A nanobody against the NAC-A/B domain of Methanosarcina acetivorans

Target, the NAC-A/B domain of the nascent polypeptide-associated complex protein: GMNPAKMKQMMKQMGIDVKELKDVKEVIIKTADSNIVIENANVTIMTVQGSETYQIVGDAKEVPKSLEI

Starting nanobody (VHH): QVQLVESGGGLVQPGGSLRLSCAASGFTFSSYSMAWFRQAPGKEREGVSWLLRIGGAATYVDSVKDRFTISRHNANNTVYLQMNMLKPEDTAIYYCAALYITIYGGKTTILAYWGQGTQVTVSS

Predicted complex (target, then binder):
């Protein structure tokens, strides 16, 4: 198998960048019907050839838009 | 339970083609990066191709660029590896992997699920 250090080396050699977005206070996903709010989320960004993927870990709450008024 | 099942391996002559499939179940497919690895006799397992989540970019190890294509089929939770212009050095057990990578407080954690592997042999 591949140990974690070798995995990171392989990813870097394949052009895969992985980084942490630090000090995230909240993530808000706005939809047509509601908002999804994730406080103090852990956010990891994975980038390949300029294409970014955001991985968000945390307890999400769905907030109806009528409560925003 | 998580399952990754590879298929499509076999014996092929140099210059030939094979398409590998990896059927995934038991987890949220869109939350994981999908990758192909291979392990040749006497060698350590190496990365072949990596597909970022749905809609993401693909990357390849240099030795397979322009010959291999990673792709997916939404209806089946299946990842494919199209292998063209096969060479004897492509002989290996090919493994599908689902990878979840997070960095918390500067610490990298890698969660990996592996398939059982499928043999590809390229020989005259």
């Amino acid at each position: 198998g591949m140990n974690p250090a070798k995995m990171k080396q392989m990813m870097k050699q394949m052009g895969i960048d992985v980084k942490e977005l630090k000090d995230v206070k909240e993530v808000i996903i706005k939809t047509a019907d509601s908002n999804i709010v994730i406080e103090n989320a852990n956010v990891t960004i994975m980038t390949v050839q300029g294409s970014e993927t955001y991985q968000i870990v945390g307890d999400a709450k769905e907030v109806p838009k009528s409560l925003e008024i | 339970q998580v399952q990754l099942v590879e298929s499509g391996g076999g014996l092929v002559q140099p210059g030939g083609s094979l398409r590998l499939s990896c059927a995934a179940s038991g987890f949220t497919f869109s939350s994981y990066s999908m990758a192909w690895f291979r392990q040749a006799p006497g060698k350590e397992r190496e990365g072949v191709s990596w597909l970022l989540r749905i809609g993401g970019a693909a990357t390849y190890v240099d030795s397979v660029k322009d010959r291999f294509t990673i792709s997916r089929h939404n209806a089946n939770n299946t990842v494919y590896l199209q292998m063209n212009m096969l060479k004897p050095e492509d002989t290996a057990i090919y493994y599908c992997a689902a990878l979840y990578i997070t960095i918390y407080g500067g610490k990298t954690t890698i969660l990996a699920y592996w398939g059982q592997g499928t043999q590809v042999t390229v020989s005259s």

Residues are numbered sequentially along each chain, not by an antibody scheme. Every complex described here is a computed model, and every binding outcome is a prediction drawn from such models.

On the target, the site combines a methionine-rich helix (M7, M10, M11, M14) with strands bearing both nonpolar residues (V18, M46, V48) and polar ones (E20, N42, T44, Q55). The starting nanobody meets the helix with framework F37 and CDR2 W50, while its L52 and A57 lie against target V48. CDR3 reaches both the helix and the strands, forming backbone hydrogen bonds with target E20, N42, T44 and Q55. Each round mutates the incumbent, the best design so far.

Round 1 pairs S31→E in CDR1 with I103→L in CDR3, and the variant is expected to be a weaker binder than the starting design. Position 31 has no lasting contact in either form. L103 keeps the isoleucine's backbone hydrogen bonds and its packing on target V18, K19 and E20, and adds packing on T44, while binder F37 loses target M2. These small shifts do not clearly explain the result. The starting design remains the incumbent.

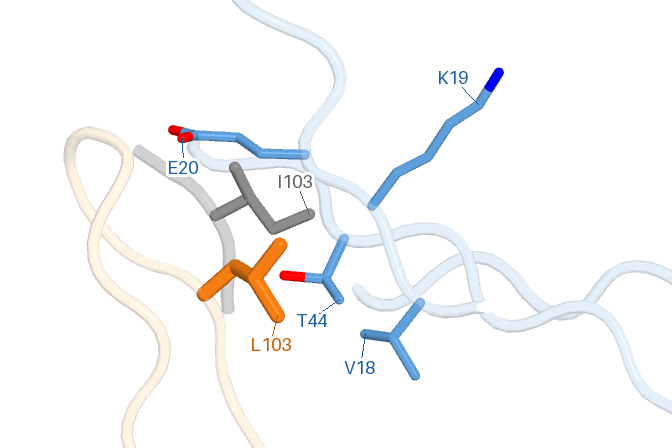
I103→L beside target V18, K19, E20 and T44, with the old side chain in gray, the new one in orange and target residues in blue. Each close-up shows one of several predicted models, with close polar atoms joined by dashes; only those that persist from model to model count as bonds in the text.

Round 2 makes T102→R and I110→M in CDR3, a combination predicted to be advantageous. Where T102 only grazes target T44 and Q55, the longer arginine hydrogen-bonds to target N42 and rests against V57. M110 retains the contact with target M7 and extends to P4. Both flexible side chains reach more of the surface, so either could supply the gain. Both are carried forward.

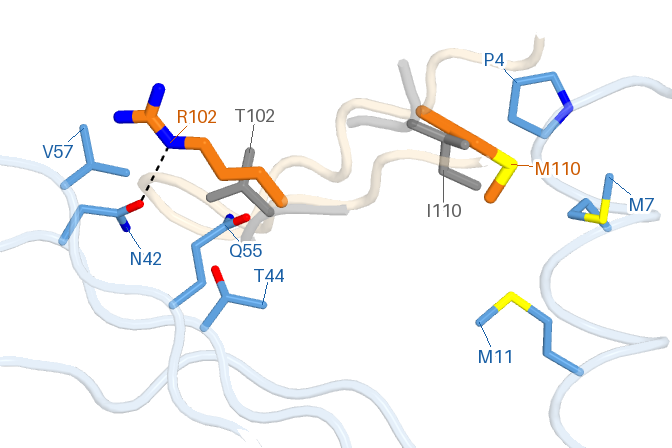
T102→R and I110→M with target P4, M7, N42, T44, Q55 and V57.

Round 3 combines A58→K in CDR2 with R102→S, T108→I and M110→I in CDR3, and is predicted to be severely damaging. The variant cannot be placed reliably on the target, so its contacts are unknown. Serine is probably too short to reach target N42 and V57 as arginine does, but the other three mutations may share the blame. None is kept.

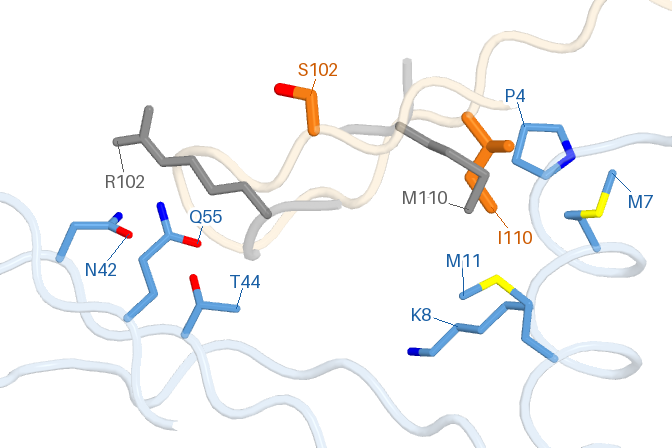
M110→I and R102→S with target P4, M7, N42, T44 and Q55.

In round 4, R53→K in CDR2 and I103→K give what is expected to be a much weaker binder. No dependable pose emerges. In the incumbent, R53 hydrogen-bonds to target Q55, and I103 lies across target V18, K19 and E20. Lysine at 103 might seem a partner for that glutamate, but it replaces a branched hydrocarbon with a charge that is costly to bury. This is a plausible cause, though its effect cannot be separated from that at 53.

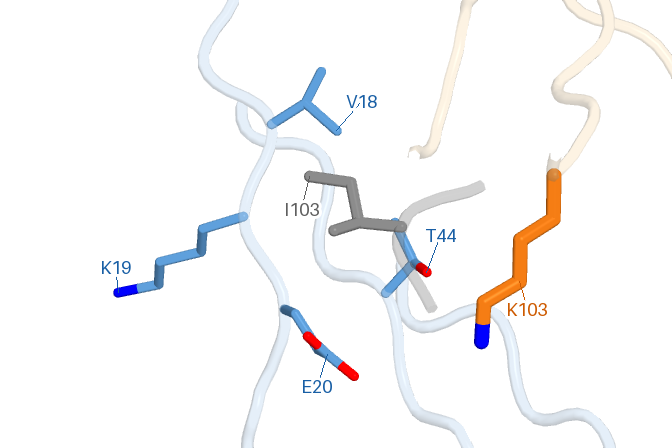
I103→K, laid onto the incumbent's pose, with target V18, K19, E20 and T44.

Round 5 introduces Y100→S and G105→Y in CDR3, which are predicted to be tolerated, with no clear gain or loss. Serine gives up most of the tyrosine's packing on target Q55. Y105 preserves the hydrogen bond to target E20, a backbone interaction that need not depend on the side chain. Binder L99 and T108 gain contacts on the target helix, perhaps in compensation. The incumbent stays.

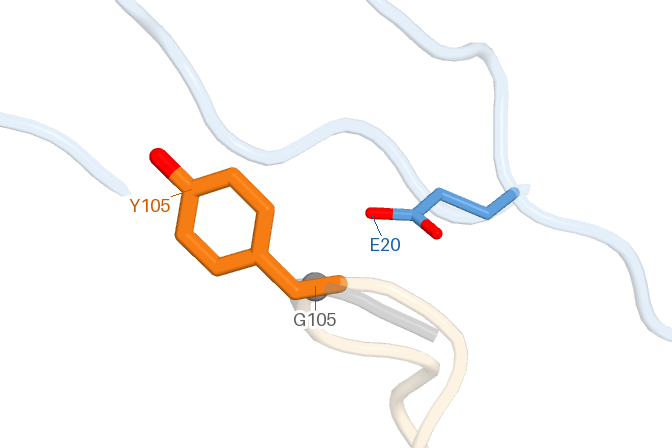
G105→Y beside target E20.

Round 6 tries A57→D in CDR2 and Y104→D in CDR3, and the variant is expected to bind about as well as the incumbent. D57 only brushes target V48, against which alanine packs. D104 still lies against target N42 but brings its negative charge near E20. New contacts from binder L99 and T108 to target M7 and K8 may offset these apparent costs. Neither mutation is retained, though the result suggests that the ring at 104 is dispensable.

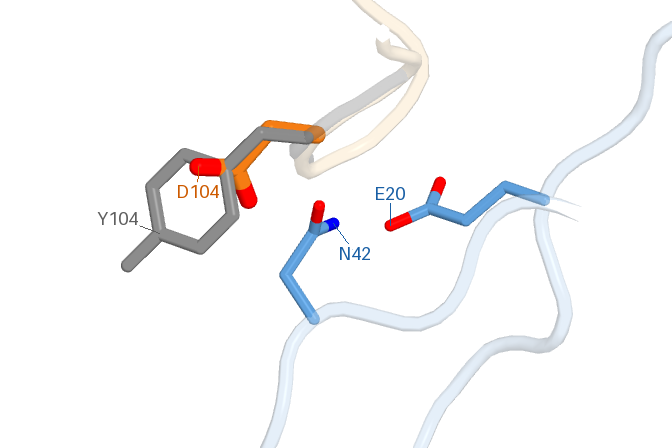
Y104→D with target E20 and N42.

The mutations of round 7, Y100→A and Y104→L, are predicted to be damaging. Leucine maintains the contact with target N42, but alanine no longer reaches Q55. Next door, binder I101 loses its backbone hydrogen bond to target Q55 and its packing on M46. Since serine at 100 is tolerated in round 5, this disturbance of the neighbouring residue is a likelier explanation than the missing ring alone.

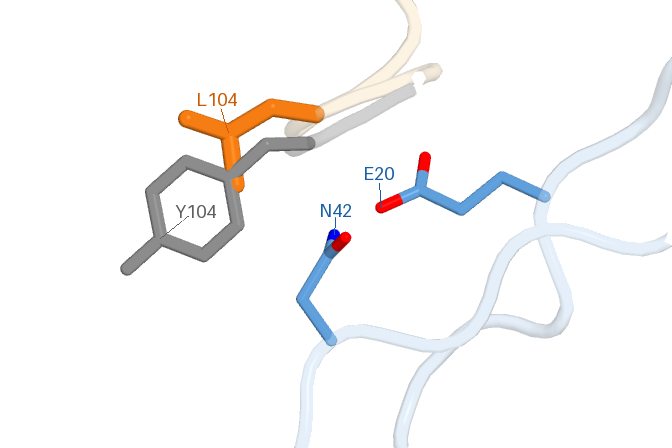
Y104→L with target E20 and N42.

Round 8 makes I103→T and Y104→K, and a far weaker binder is expected. The model offers no trustworthy placement. Threonine keeps isoleucine's branching but presents less nonpolar surface to target V18, K19 and E20. Together with round 4, this hints that position 103 needs a hydrophobic side chain, although neither round changes it alone.

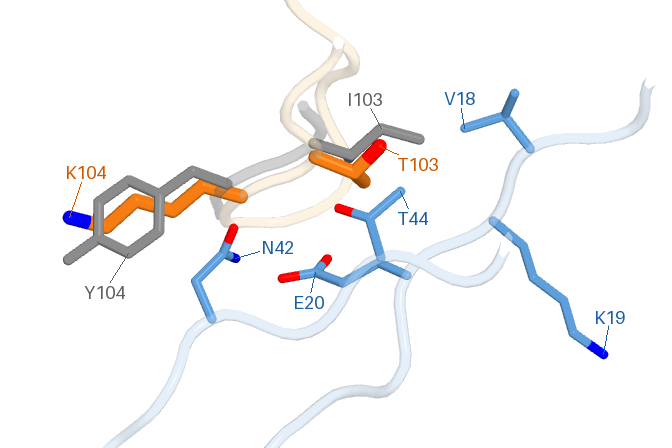
I103→T and Y104→K with target V18, K19, E20, N42 and T44.

Round 9 brings together R53→N, A57→Q, R102→G and G105→L, a set predicted to be damaging. The hydrogen bonds from binder positions 53, 102 and 105 to target Q55, N42 and E20, respectively, all disappear, and Q57 only skims target V48. Binder T59 also loses its hold on target M14. The contacts gained elsewhere apparently do not make up for this, and the losses are too dispersed to assign to one mutation.

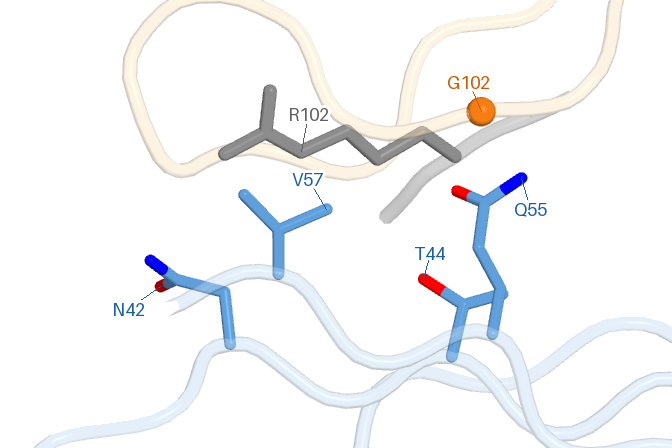
R102→G with target N42, T44, Q55 and V57.

With R102→D and T108→V, round 10 is expected to yield a much weaker binder. Its pose is too uncertain to read. T108 has no steady contact in the incumbent, which directs suspicion toward position 102. Aspartate there reverses the charge and removes the long chain that spans target N42 and V57.

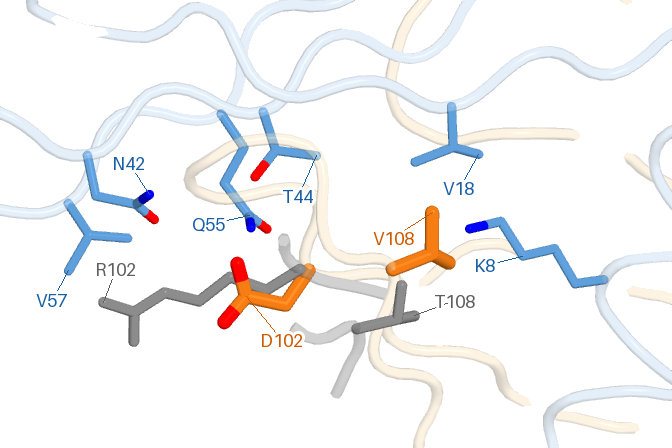
R102→D and T108→V, laid onto the incumbent's pose, with target K8, V18, N42, T44, Q55 and V57.

Round 11 tests S33→G in CDR1 with R53→Y, and the pair is predicted to be damaging. Glycine forfeits a marginal contact with target M46. Tyrosine leans on target T53 in place of the arginine's hydrogen bond to Q55, and the backbone bond from binder I101 to that glutamine also goes. The bulky ring or the more flexible glycine may unsettle the loops here.

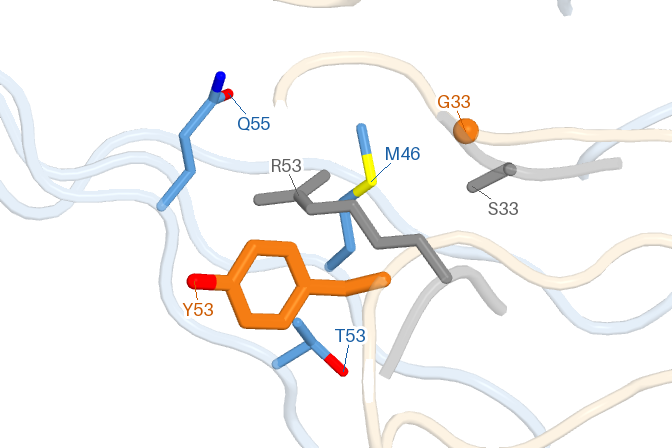
R53→Y and S33→G with target M46, T53 and Q55.

Round 12 makes R102→L and M110→I, giving a variant expected to be a weaker binder. Isoleucine here touches target P4 and M7 just as methionine does. Leucine, however, has no side-chain donor for target N42 and makes only glancing contact with V57. This suggests that arginine's reach and polar tip matter more than the choice at 110. The round 2 design is still the incumbent.

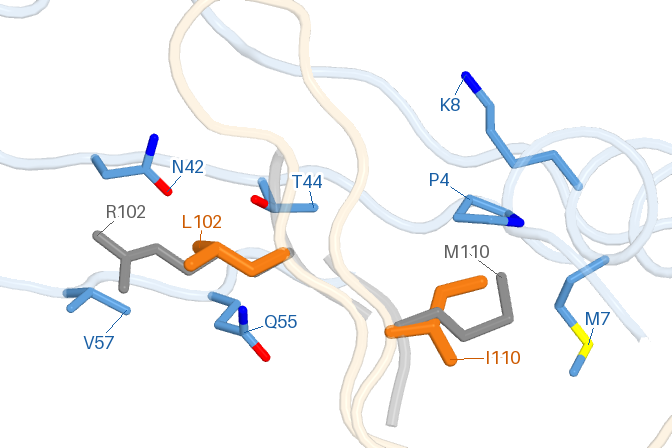
R102→L and M110→I with target P4, M7, N42, T44, Q55 and V57.

In round 13, the CDR3 mutations I101→L and A112→D are predicted to be advantageous. Leucine, which branches farther from the backbone, keeps target M11 and M46 and also reaches V18, although the backbone hydrogen bond to Q55 is absent from this model. Where A112 makes no lasting contact, aspartate meets target G1 and hydrogen-bonds to the backbone of M2. Binder L99, I103 and T108 also gain contacts on the target helix. Better nonpolar fit and the new polar contact may both contribute, and both mutations enter the incumbent.

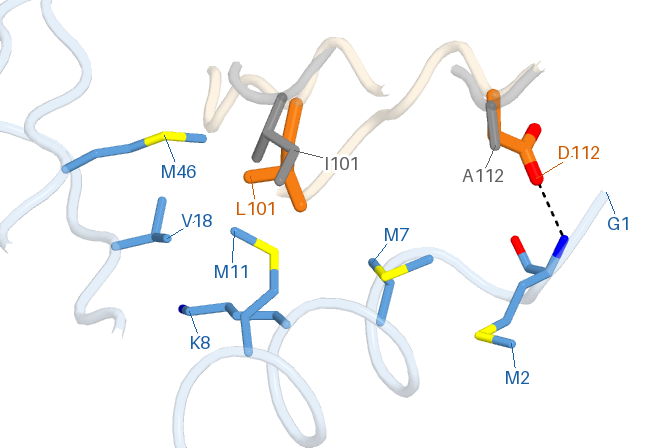
I101→L and A112→D with target G1, M2, M11, V18 and M46.

Round 14 combines S33→L, R53→V, Y100→K and Y104→A, and the result is expected to be a stronger binder. Serine at 33 has no steady partner, whereas leucine settles against target M11 and M46, whose pliable nonpolar chains suit an aliphatic neighbour. The other mutations give up contacts: V53 loses the hydrogen bond to target Q55, K100 packs on that residue without the tyrosine's hydrogen bond, and A104 scarcely reaches target N42.

Elsewhere, binder W50, L52 and V61 gain contacts with target M10, T53 and M14, respectively, while binder D112 and W114 let go of target M2. Added hydrophobic packing plausibly outweighs the lost hydrogen bonds, though no mutation is tested alone. All four are carried forward.

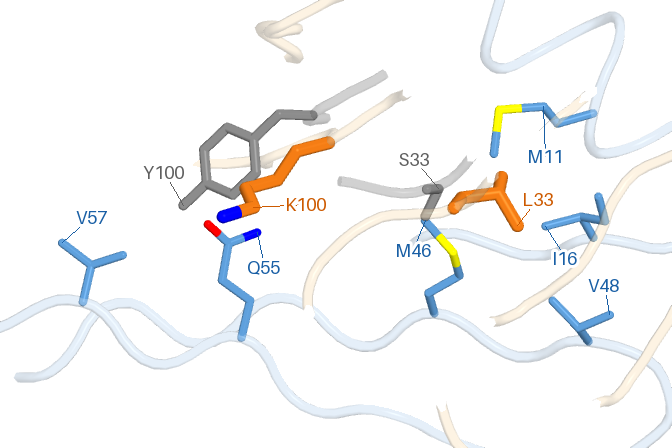
S33→L and Y100→K with target M11, I16, M46, V48, Q55 and V57.

Round 15 introduces L33→Q and D112→Q, which are predicted to be strongly damaging. Q33 keeps target M46 but loses M11, and binder W50 and L52 shed packing contacts as well. Q112 gains a hydrogen bond to the backbone of target M2. The contacts therefore point toward a polar amide among the methionines as the main cost, although loss of the charge at 112 cannot be excluded.

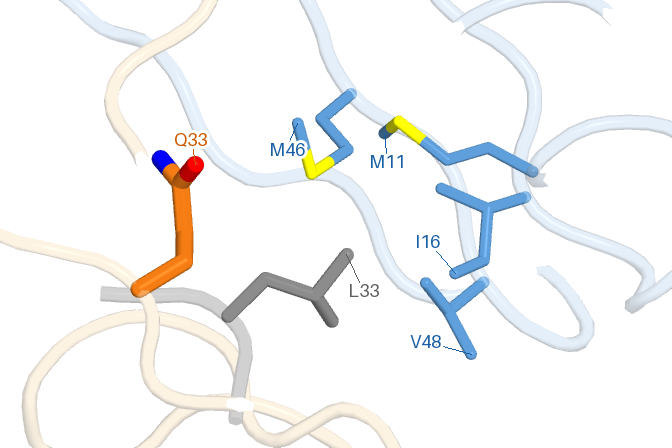
L33→Q with target M11, I16, M46 and V48.

Round 16 pairs L52→G in CDR2 with T109→Y in CDR3, and the change is predicted to be tolerated, leaving binding about level. Glycine surrenders target T53 and most of the contact with V48, while position 109 only grazes target P4 in either form. Binder R102 gains packing on target Q55. The leucine's contacts thus appear either modest in value or replaceable. The incumbent is unchanged.

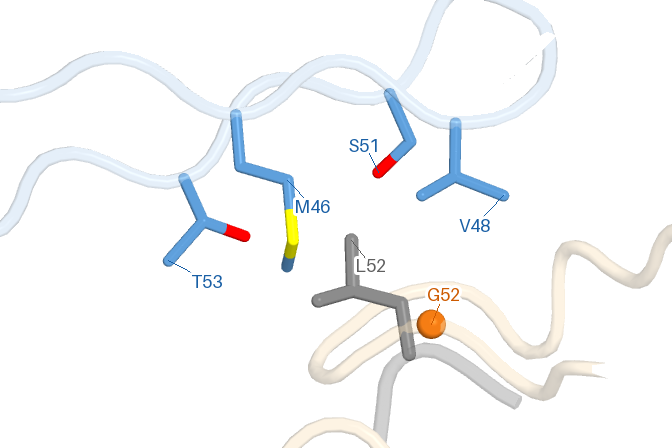
L52→G with target M46, V48, S51 and T53.

Round 17 makes L33→F and L101→V, and the variant is expected to be a much weaker binder. F33 touches target M46 but no longer M11. The shorter V101 retains target M11 and the backbone bond to Q55, which the incumbent also shows, but loses K8 and V18. Binder W50 and V61 also part from target M10 and M14. Both replacements are hydrophobic, so size and shape seem to matter at one or both positions.

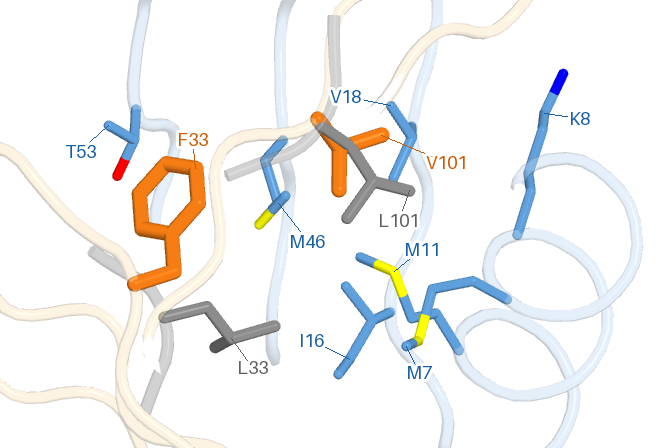
L101→V and L33→F with target K8, M11, I16, V18 and M46.

The best design overall is that of round 14, carrying S33→L, R53→V, Y100→K, I101→L, T102→R, Y104→A, I110→M and A112→D. It is expected to be a much stronger binder than the starting nanobody, and its interface is modelled with moderate confidence.

Final nanobody: QVQLVESGGGLVQPGGSLRLSCAASGFTFSSYLMAWFRQAPGKEREGVSWLLVIGGAATYVDSVKDRFTISRHNANNTVYLQMNMLKPEDTAIYYCAALKLRIAGGKTTMLDYWGQGTQVTVSS

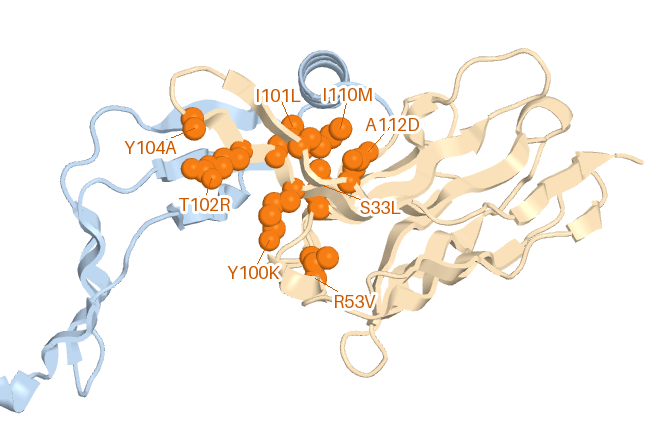
The whole final complex, with the target in pale blue, the binder in pale orange and side chains that differ from the start as orange spheres.

For this target, the predictions favor well-fitted aliphatic side chains on the nonpolar surface. Leucines at binder positions 33 and 101 share target M11 and reach M46 and V18, respectively, while binder F37, W50, V61, L99, M110 and W114 cover the other helix methionines. Along the strands, they favor isoleucine at 103 against target V18, K19 and E20, and arginine at 102 to span target N42 and V57, with CDR3 keeping its backbone hydrogen bonds to target E20, N42, T44 and Q55. Binder positions 52, 100 and 104 appear more forgiving and need not be bulky.

Because every round changes several residues, the cautions are inferences. The predictions argue against polar or charged residues at 103, shorter or acidic replacements for R102, glutamine or a large ring at 33, and valine at 101. An extra hydrogen bond at the periphery is unlikely to repay lost packing around target M11.